# Side-chain substitutions in a minibinder against a Microbulbifer metal-binding protein

The site on this metal-binding protein from Microbulbifer posed a problem of mixed chemistry. Proline, leucine and phenylalanine side chains lay close to charged residues and polar backbone groups, spread over loops, a strand and a helix. A helical binder of 92 residues had to fit both kinds of surface at once. All structures were computer models, and the effects on binding were predicted from them, not measured.

Target sequence: MLEGWVKRAFLSLMFAASLAGIAIAESTGNTAAMVVYKHPLCFCCNKWITHLKENDLETTSVFKVDMQGVKRKWGIPRGMEGCHTAIWHDRYVFEGHVPALHIQKFLASPPEGSVGLIVAGMPIGSPGMEDGEKFEPYNIYLLLKGGDYRLYARIEKPDET

Starting binder sequence: NENALNESEREKALGEIMIMVLRILQEQLAKRGLSMTEDVEDIVLQIIHNATKEYMAKNPDMTEEDIDAVVEMLAAELFDEVGRLVKEDAAQ

Here is the predicted structure of the unmutated complex.
């Protein structure tokens, strides 16, 4: 009687653990092309993640307390950091509030020697940073191997993204 | 309850609980001569995230005053599982 209850409890726990393991693998596996590294207190990136999903870019999130390790690995220049760092297929980095349109353009035709795209800081009106009619024009930078960067695009108006 | 966290406040509380639970677990493990690698910390943060979301979904009237008690409860509930993961990692 007591042994039967304990066996059913163990079976239930094993099934729950299996489902959690499967869900984790599916979230981090080939079903999601983009992994978004974020600090647990990074709230601005949730709206950016929604923007990506609305544009058919699926993501998973990985929480990091030490974001600087991820940024150093991908060569993000000091002073150009965003709140979050997104990695596409362990190949390209998208730092900060990069518009989905420009991510898609880049992936369709990556410039030679490129590492990814950066939007420095959190410009008002960039994807996930909308604030009514306010808009701060901003640059999208191309990050190159070796730590160099150059202008990729300039966003002057909200409807360009 | 008039002091129940709204959606924005619940999102903030989730992140704060995750950090505090992680810190408590790391301190308790350190007393036993154990520490987390970066890979184990990532897994543990996801475990804490899922457990905290489950608690908050079952407790819609949670207030700011509940946070410290929730942190202590979750740290206690997760300690054995997290300890096992850390020991398994150290054995590699």
């Amino acid at each position: 009687m007591l042994e039967g209850w304990v066996k059913r409890a163990f079976l239930s726990l094993m099934f729950a653990a299996s489902l959690a393991g499967i869900a984790i693998a599916e979230s981090t596996g080939n079903t999601a092309a983009m992994v978004v590294y974020k600090h647990p207190l990074c709230f601005c990136c949730n709206k950016w993640i929604t923007h990506l999903k609305e544009n058919d870019l699926e993501t998973t999130s990985v929480f990091k307390v030490d974001m600087q390790g991820v940024k150093r690995k991908w060569g993000i220049p000091r002073g150009m950091e965003g709140c979050h760092t997104a990695i596409w297929h362990d190949r390209y980095v998208f730092e900060g509030h990069v518009p989905a349109l420009h991510i898609q353009k880049f992936l369709a035709s990556p410039p030679e020697g490129s590492v990814g795209l950066i939007v420095a800081g959190m410009p008002i009106g960039s994807p996930g940073m909308e604030d009514g009619e306010k808009f701060e024009p901003y640059n999208i930078y191309l990050l190159l191997k070796g730590g160099d960067y150059r202008l990729y695009a300039r966003i002057e108006k909200p409807d360009e993204t | 309850n008039e002091n129940a966290l709204n959606e924005s406040e619940r999102e903030k509380a989730l992140g704060e609980i995750m950090i505090m639970v992680l810190r408590i677990l790391q301190e308790q493990l350190a007393k036993r001569g154990l520490s987390m690698t970066e890979d184990v910390e990532d897994i543990v943060l996801q475990i804490i995230h899922n457990a905290t979301k489950e608690y908050m979904a079952k407790n819609p009237d949670m207030t700011e005053e509940d946070i410290d008690a929730v942190v202590e409860m979750l740290a206690a509930e997760l300690f054995d599982e997290v300890g096992r993961l850390v020991k398994e990692d150290a054995a590699q």

In the starting model, the binder's first helix set Lys12 against target Phe43, Met18 against target Pro40 and Phe63, and Ile19 against target His39 and Pro40. From its second helix, Leu45 and His49 met target Phe63, while Glu38 and Asp42 formed salt bridges with target Lys64. Every substitution was made in the binder and compared with the reference, meaning the best design up to that point.

## The first helix, facing target Pro40 and Leu41

Glycine 15 to tyrosine was predicted to weaken binding greatly. Binder Gly15 had only grazed target Pro40 and Leu41, and with tyrosine there the binder could not be placed reliably. Glycine has no side chain and lets a helix approach a surface closely, so a large ring may simply have had no room.

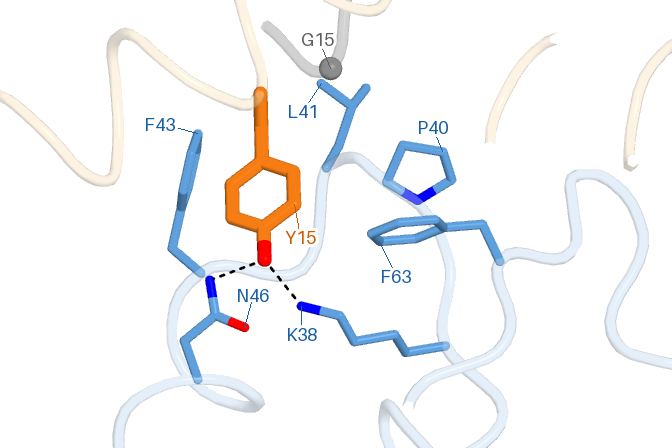
Glycine 15 to tyrosine, with the old residue in gray, the new side chain in orange and target residues, including Pro40, Leu41, Phe43 and Phe63, in blue. Only one of the repeated predictions is pictured each time, with dashes for its possible hydrogen bonds; the description keeps to bonds found in a majority of the models.

As I read the prediction, glycine 15 to methionine was a large loss for binding. The light contact with target Pro40 and Leu41 again gave way to an uncertain pose. Since a flexible, unbranched chain fared as poorly as a rigid ring, I inferred that added volume was the difficulty. The starting design remained the reference.

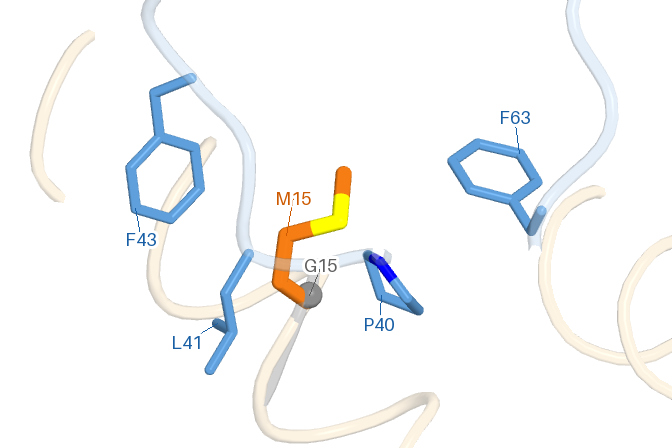
Glycine 15 to methionine, laid onto the earlier pose beside target Pro40, Leu41, Phe43 and Phe63.

The computed outcome of glutamate 16 to isoleucine was a more stable complex. Both side chains only brushed target Leu41, and the pose shifted, so no new contact accounted for the gain. Removing a carboxylate from beside a nonpolar residue may have lowered the cost of displacing water. This design became the reference, and Ile16 was carried forward.

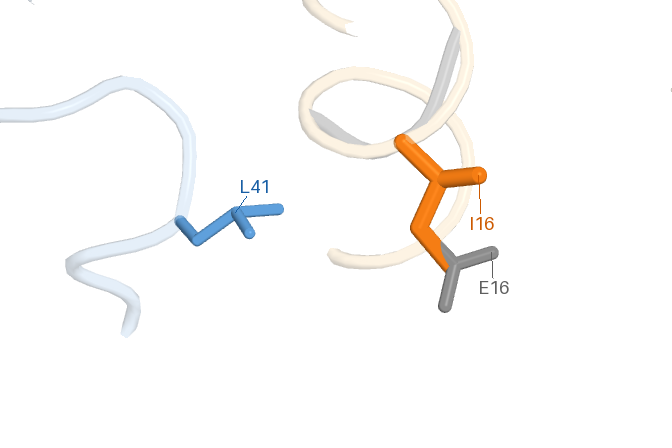
Glutamate 16 to isoleucine near target Leu41, with the old binder laid onto the new pose.

## The periphery of the interface

For glutamate 81 to tryptophan, the predicted outcome was a loss of affinity. Glu81, in the binder's third helix, had made marginal contact with target Val6 and Phe10, whereas tryptophan found no lasting partner. The pose moved, and binder Leu45 lost the packing it had against target Lys64 in the reference. The cost may therefore have been indirect. Glu81 stayed.

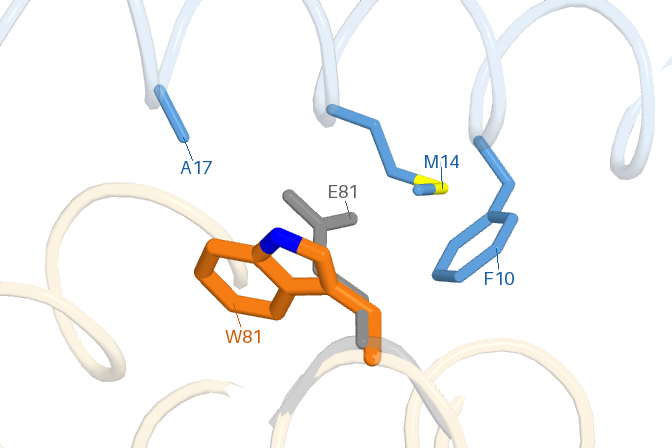
Glutamate 81 to tryptophan with target Phe10, Met14 and Ala17, the old binder overlaid on the new pose.

I flagged glutamate 2 to proline as probably indistinguishable from the reference in predicted binding. The position lay in a loop at the binder's amino terminus, and neither residue engaged the target consistently, although the pose shifted. Proline restricts the backbone, which a terminal loop can often absorb. The substitution was not kept.

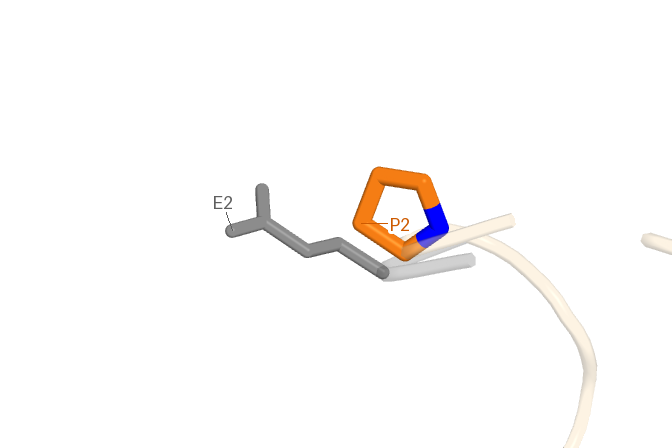
Glutamate 2 to proline, with the old binder laid onto the new pose and no target residue close enough to draw.

Here lysine 53 to glutamate raised predicted binding. Neither residue at this position in the second helix held a steady contact with the target, so the contacts did not explain the result. The pose shifted, and reversing the charge could have altered longer-range electrostatics or interactions within the binder. The new reference carried Ile16 and Glu53.

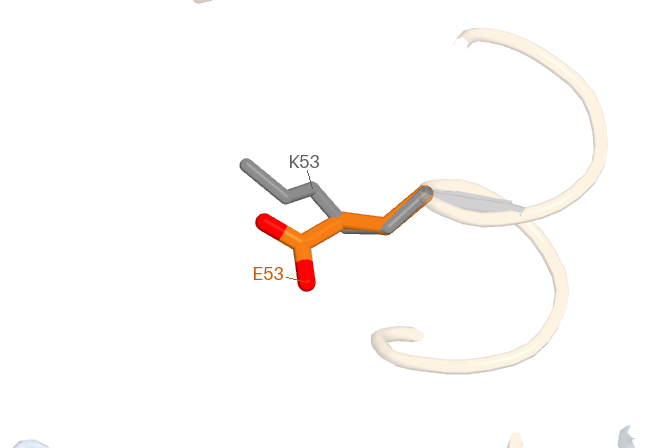
Lysine 53 to glutamate, with the old binder overlaid on the new pose and no target residue near enough to show.

Leucine 78 to histidine left modelled binding essentially unchanged. This position in the third helix made no persistent target contact before or after. Exchanging leucine for a more polar ring can matter to a protein's own fold, but it did not appear to matter to this interface. The reference kept Leu78.

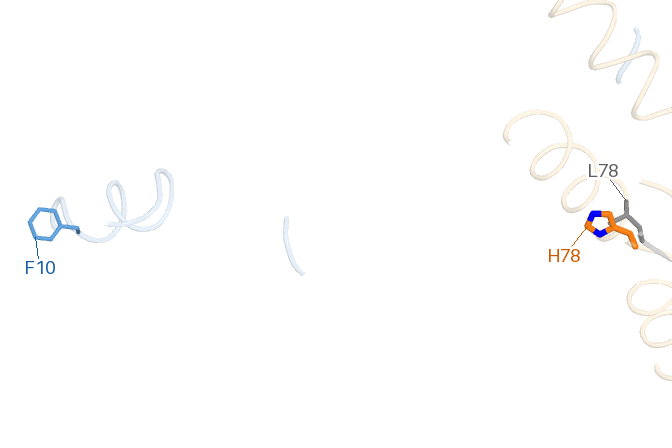
Leucine 78 to histidine, shown with target Phe10.

## The surface around target Phe63 and Lys64

To my eye, aspartate 42 to serine was a gain for predicted binding. Asp42, in the binder's second helix, had formed a salt bridge with target Lys64, and serine replaced it with a hydrogen bond to the backbone of target Phe63. Elsewhere, binder Glu11 gained a hydrogen bond to target Asn46, and binder Leu45 came to rest against target Pro40.

An exposed salt bridge often contributes little, because water already solvates both charges well. The small hydroxyl side chain may have let the binder seat more snugly while satisfying a backbone group. Ser42 joined Ile16 and Glu53 in the reference.

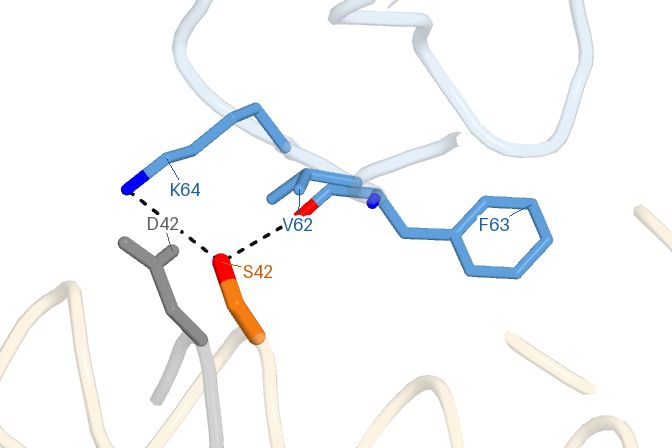
Aspartate 42 to serine beside target Val62, Phe63 and Lys64.

The outcome of glutamate 38 to asparagine was a complex of about the same computed stability. In the reference, Glu38 of the binder's second helix now lay near the like charge of target Asp66. Asparagine removed that pairing and lightly touched target Lys64, while the pose shifted and binder Asp39 formed a salt bridge with the same lysine. These changes looked favorable but brought no clear benefit, so Glu38 stayed.

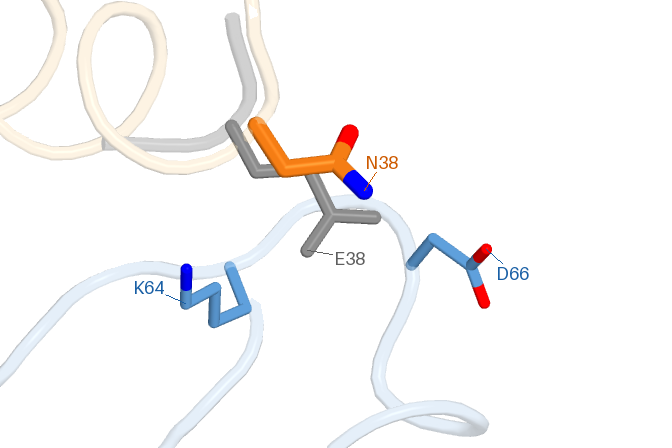
Glutamate 38 to asparagine beside target Lys64 and Asp66.

For methionine 18 to arginine, the prediction was a large loss of affinity. Met18, in the binder's first helix, had lain against both target Pro40 and Phe63, and the arginine design gave no dependable pose. Burying a charged guanidinium group against those nonpolar rings would probably be costly, and its bulk may also have fitted poorly. Met18 was retained.

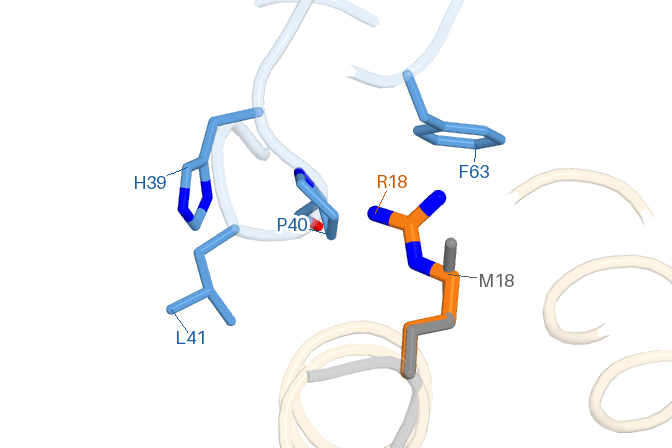
Methionine 18 to arginine, laid onto the earlier pose with target His39, Pro40, Leu41 and Phe63.

I marked glutamate 38 to glycine as probably level with the reference in modelled affinity. The like-charge approach to target Asp66 disappeared, leaving only a glancing contact with target Lys64. Either the repulsion had been mild, or its relief was offset by glycine's poor helix-forming tendency. The reference did not change.

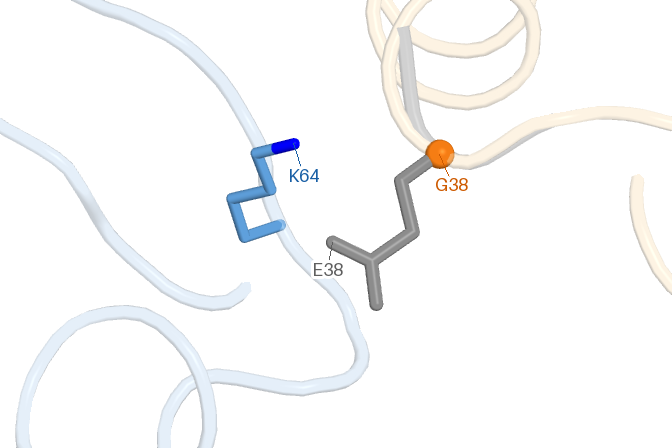
Glutamate 38 to glycine near target Lys64, with the old binder laid onto the new pose.

Here glutamine 46 to methionine kept predicted binding steady. Both side chains reached from the second helix to lie against target Phe63, though the pose shifted. They are similar in length, and the methylene groups of glutamine may already have supplied the useful packing. Gln46 was kept.

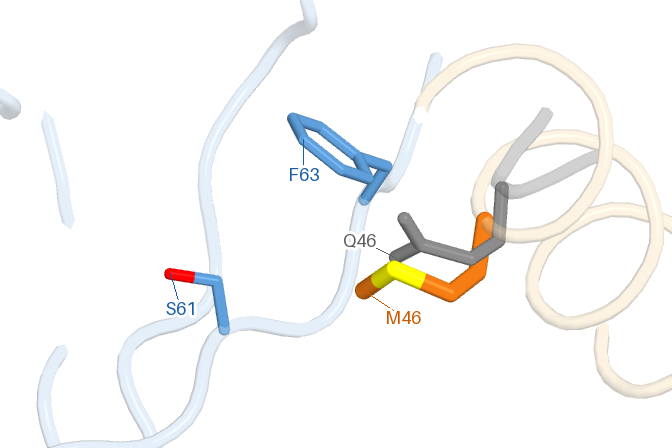
Glutamine 46 to methionine beside target Ser61 and Phe63.

Methionine 18 to tyrosine sharply weakened predicted binding. In place of methionine's packing against target Pro40 and Phe63, there was no trustworthy arrangement of the complex. Tyrosine is neutral, so charge alone could not explain both this result and the one for arginine. More likely the space suited a slim, flexible, nonpolar chain, and Met18 again stayed.

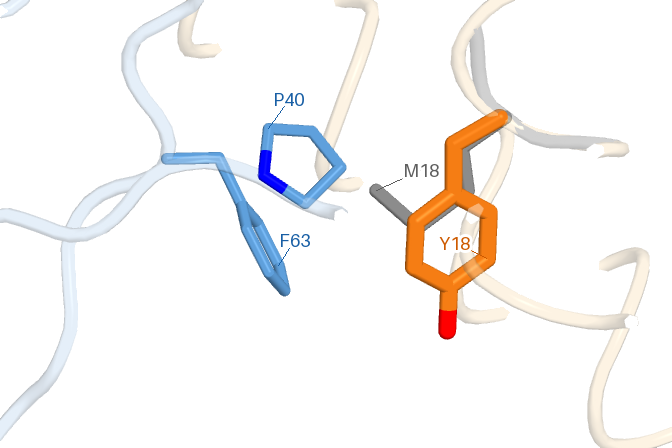
Methionine 18 to tyrosine, laid onto the earlier pose beside target Pro40 and Phe63.

The way I saw it, glutamate 38 to tyrosine was a non-event for predicted binding. Where glutamate had sat near target Asp66, tyrosine lay against target Lys64, Asp66 and Gly69. It also made a backbone hydrogen bond with target Lys64 and hydrogen bonds to the backbone of target Asp66 and Val70. Binder Asp39 gained a salt bridge with target Lys64, but binder Leu45 lost its contact with target Pro40.

That loss may have offset the additions. With asparagine and glycine also making little difference, however, the simpler inference was that this position carried little weight. Tyrosine was not adopted.

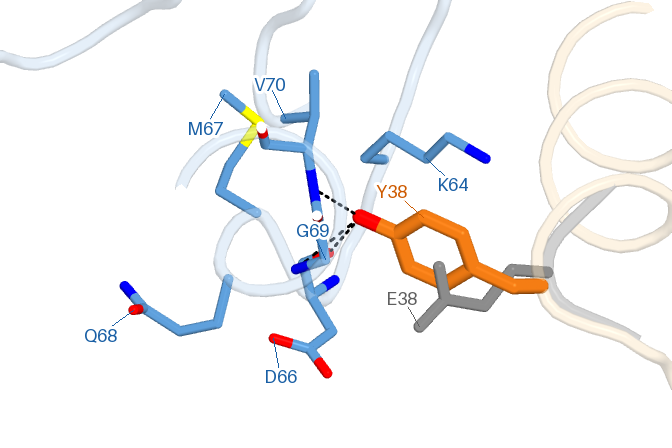
Glutamate 38 to tyrosine with target Lys64 and Asp66 through Val70, the old binder overlaid on the new pose.

The outcome of histidine 49 to asparagine was no appreciable change in the modelled stability of the complex. Both residues leaned on target Phe63 from the second helix, despite a shift in pose. The smaller amide preserved the contact, suggesting that an aromatic ring was not required. His49 remained in the reference.

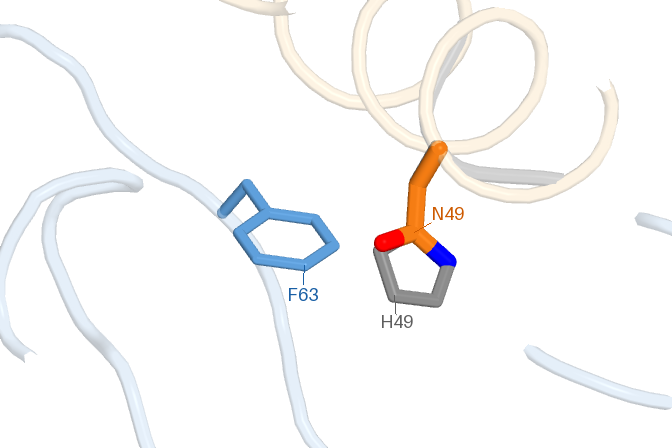
Histidine 49 to asparagine beside target Phe63, with the old binder laid onto the new pose.

## The rim beside target Leu41

For isoleucine 16 to methionine, the prediction was about the same affinity. The pose shifted, but methionine skimmed target Leu41 just as isoleucine had. Two differently shaped nonpolar residues thus performed alike, consistent with the earlier gain having come from removing glutamate. Ile16 was kept.

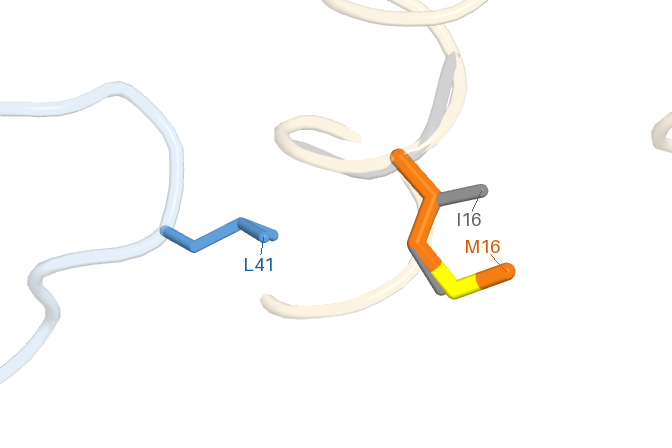
Isoleucine 16 to methionine near target Leu41, with the old binder overlaid on the new pose.

## The interface as a whole

The best design of the series combined glutamate 16 to isoleucine, lysine 53 to glutamate and aspartate 42 to serine. It ranked far above the start in predicted binding, and its interface was modelled with confidence.

Final binder sequence: NENALNESEREKALGIIMIMVLRILQEQLAKRGLSMTEDVESIVLQIIHNATEEYMAKNPDMTEEDIDAVVEMLAAELFDEVGRLVKEDAAQ

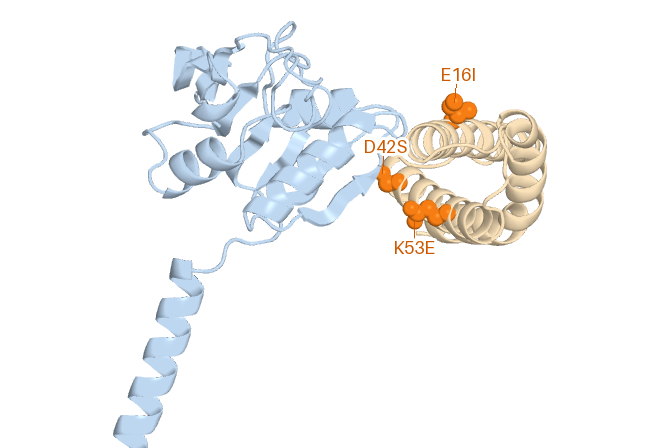
The final complex, with the target in pale blue, the binder in pale orange and the side chains that differ from the start as orange spheres.

The predictions favored a binder that covered target Pro40 and Phe63 with well-fitting nonpolar side chains. Binder Met18 and Leu45 each touched both, and binder Ile19 covered target His39, Pro40 and Leu41. Binder Glu11 and Lys12 lay against target Phe43, with Glu11 also hydrogen bonded to target Asn46. Of these binder positions only 18 was varied, so the importance of the others rested on modelled contacts alone.

Around that center, the models preferred glycine at binder position 15, a nonpolar residue at 16, and serine at 42, where it could bond to the target backbone. They also preferred glutamate to lysine at 53, for reasons the contacts did not reveal. Binder positions 46 and 49 tolerated replacements that still reached target Phe63, and position 38 accepted very different residues without benefit, even when contacts were added. The predictions argued against tryptophan at 81 and, most strongly, against bulky side chains at 15 and arginine or tyrosine in place of binder Met18.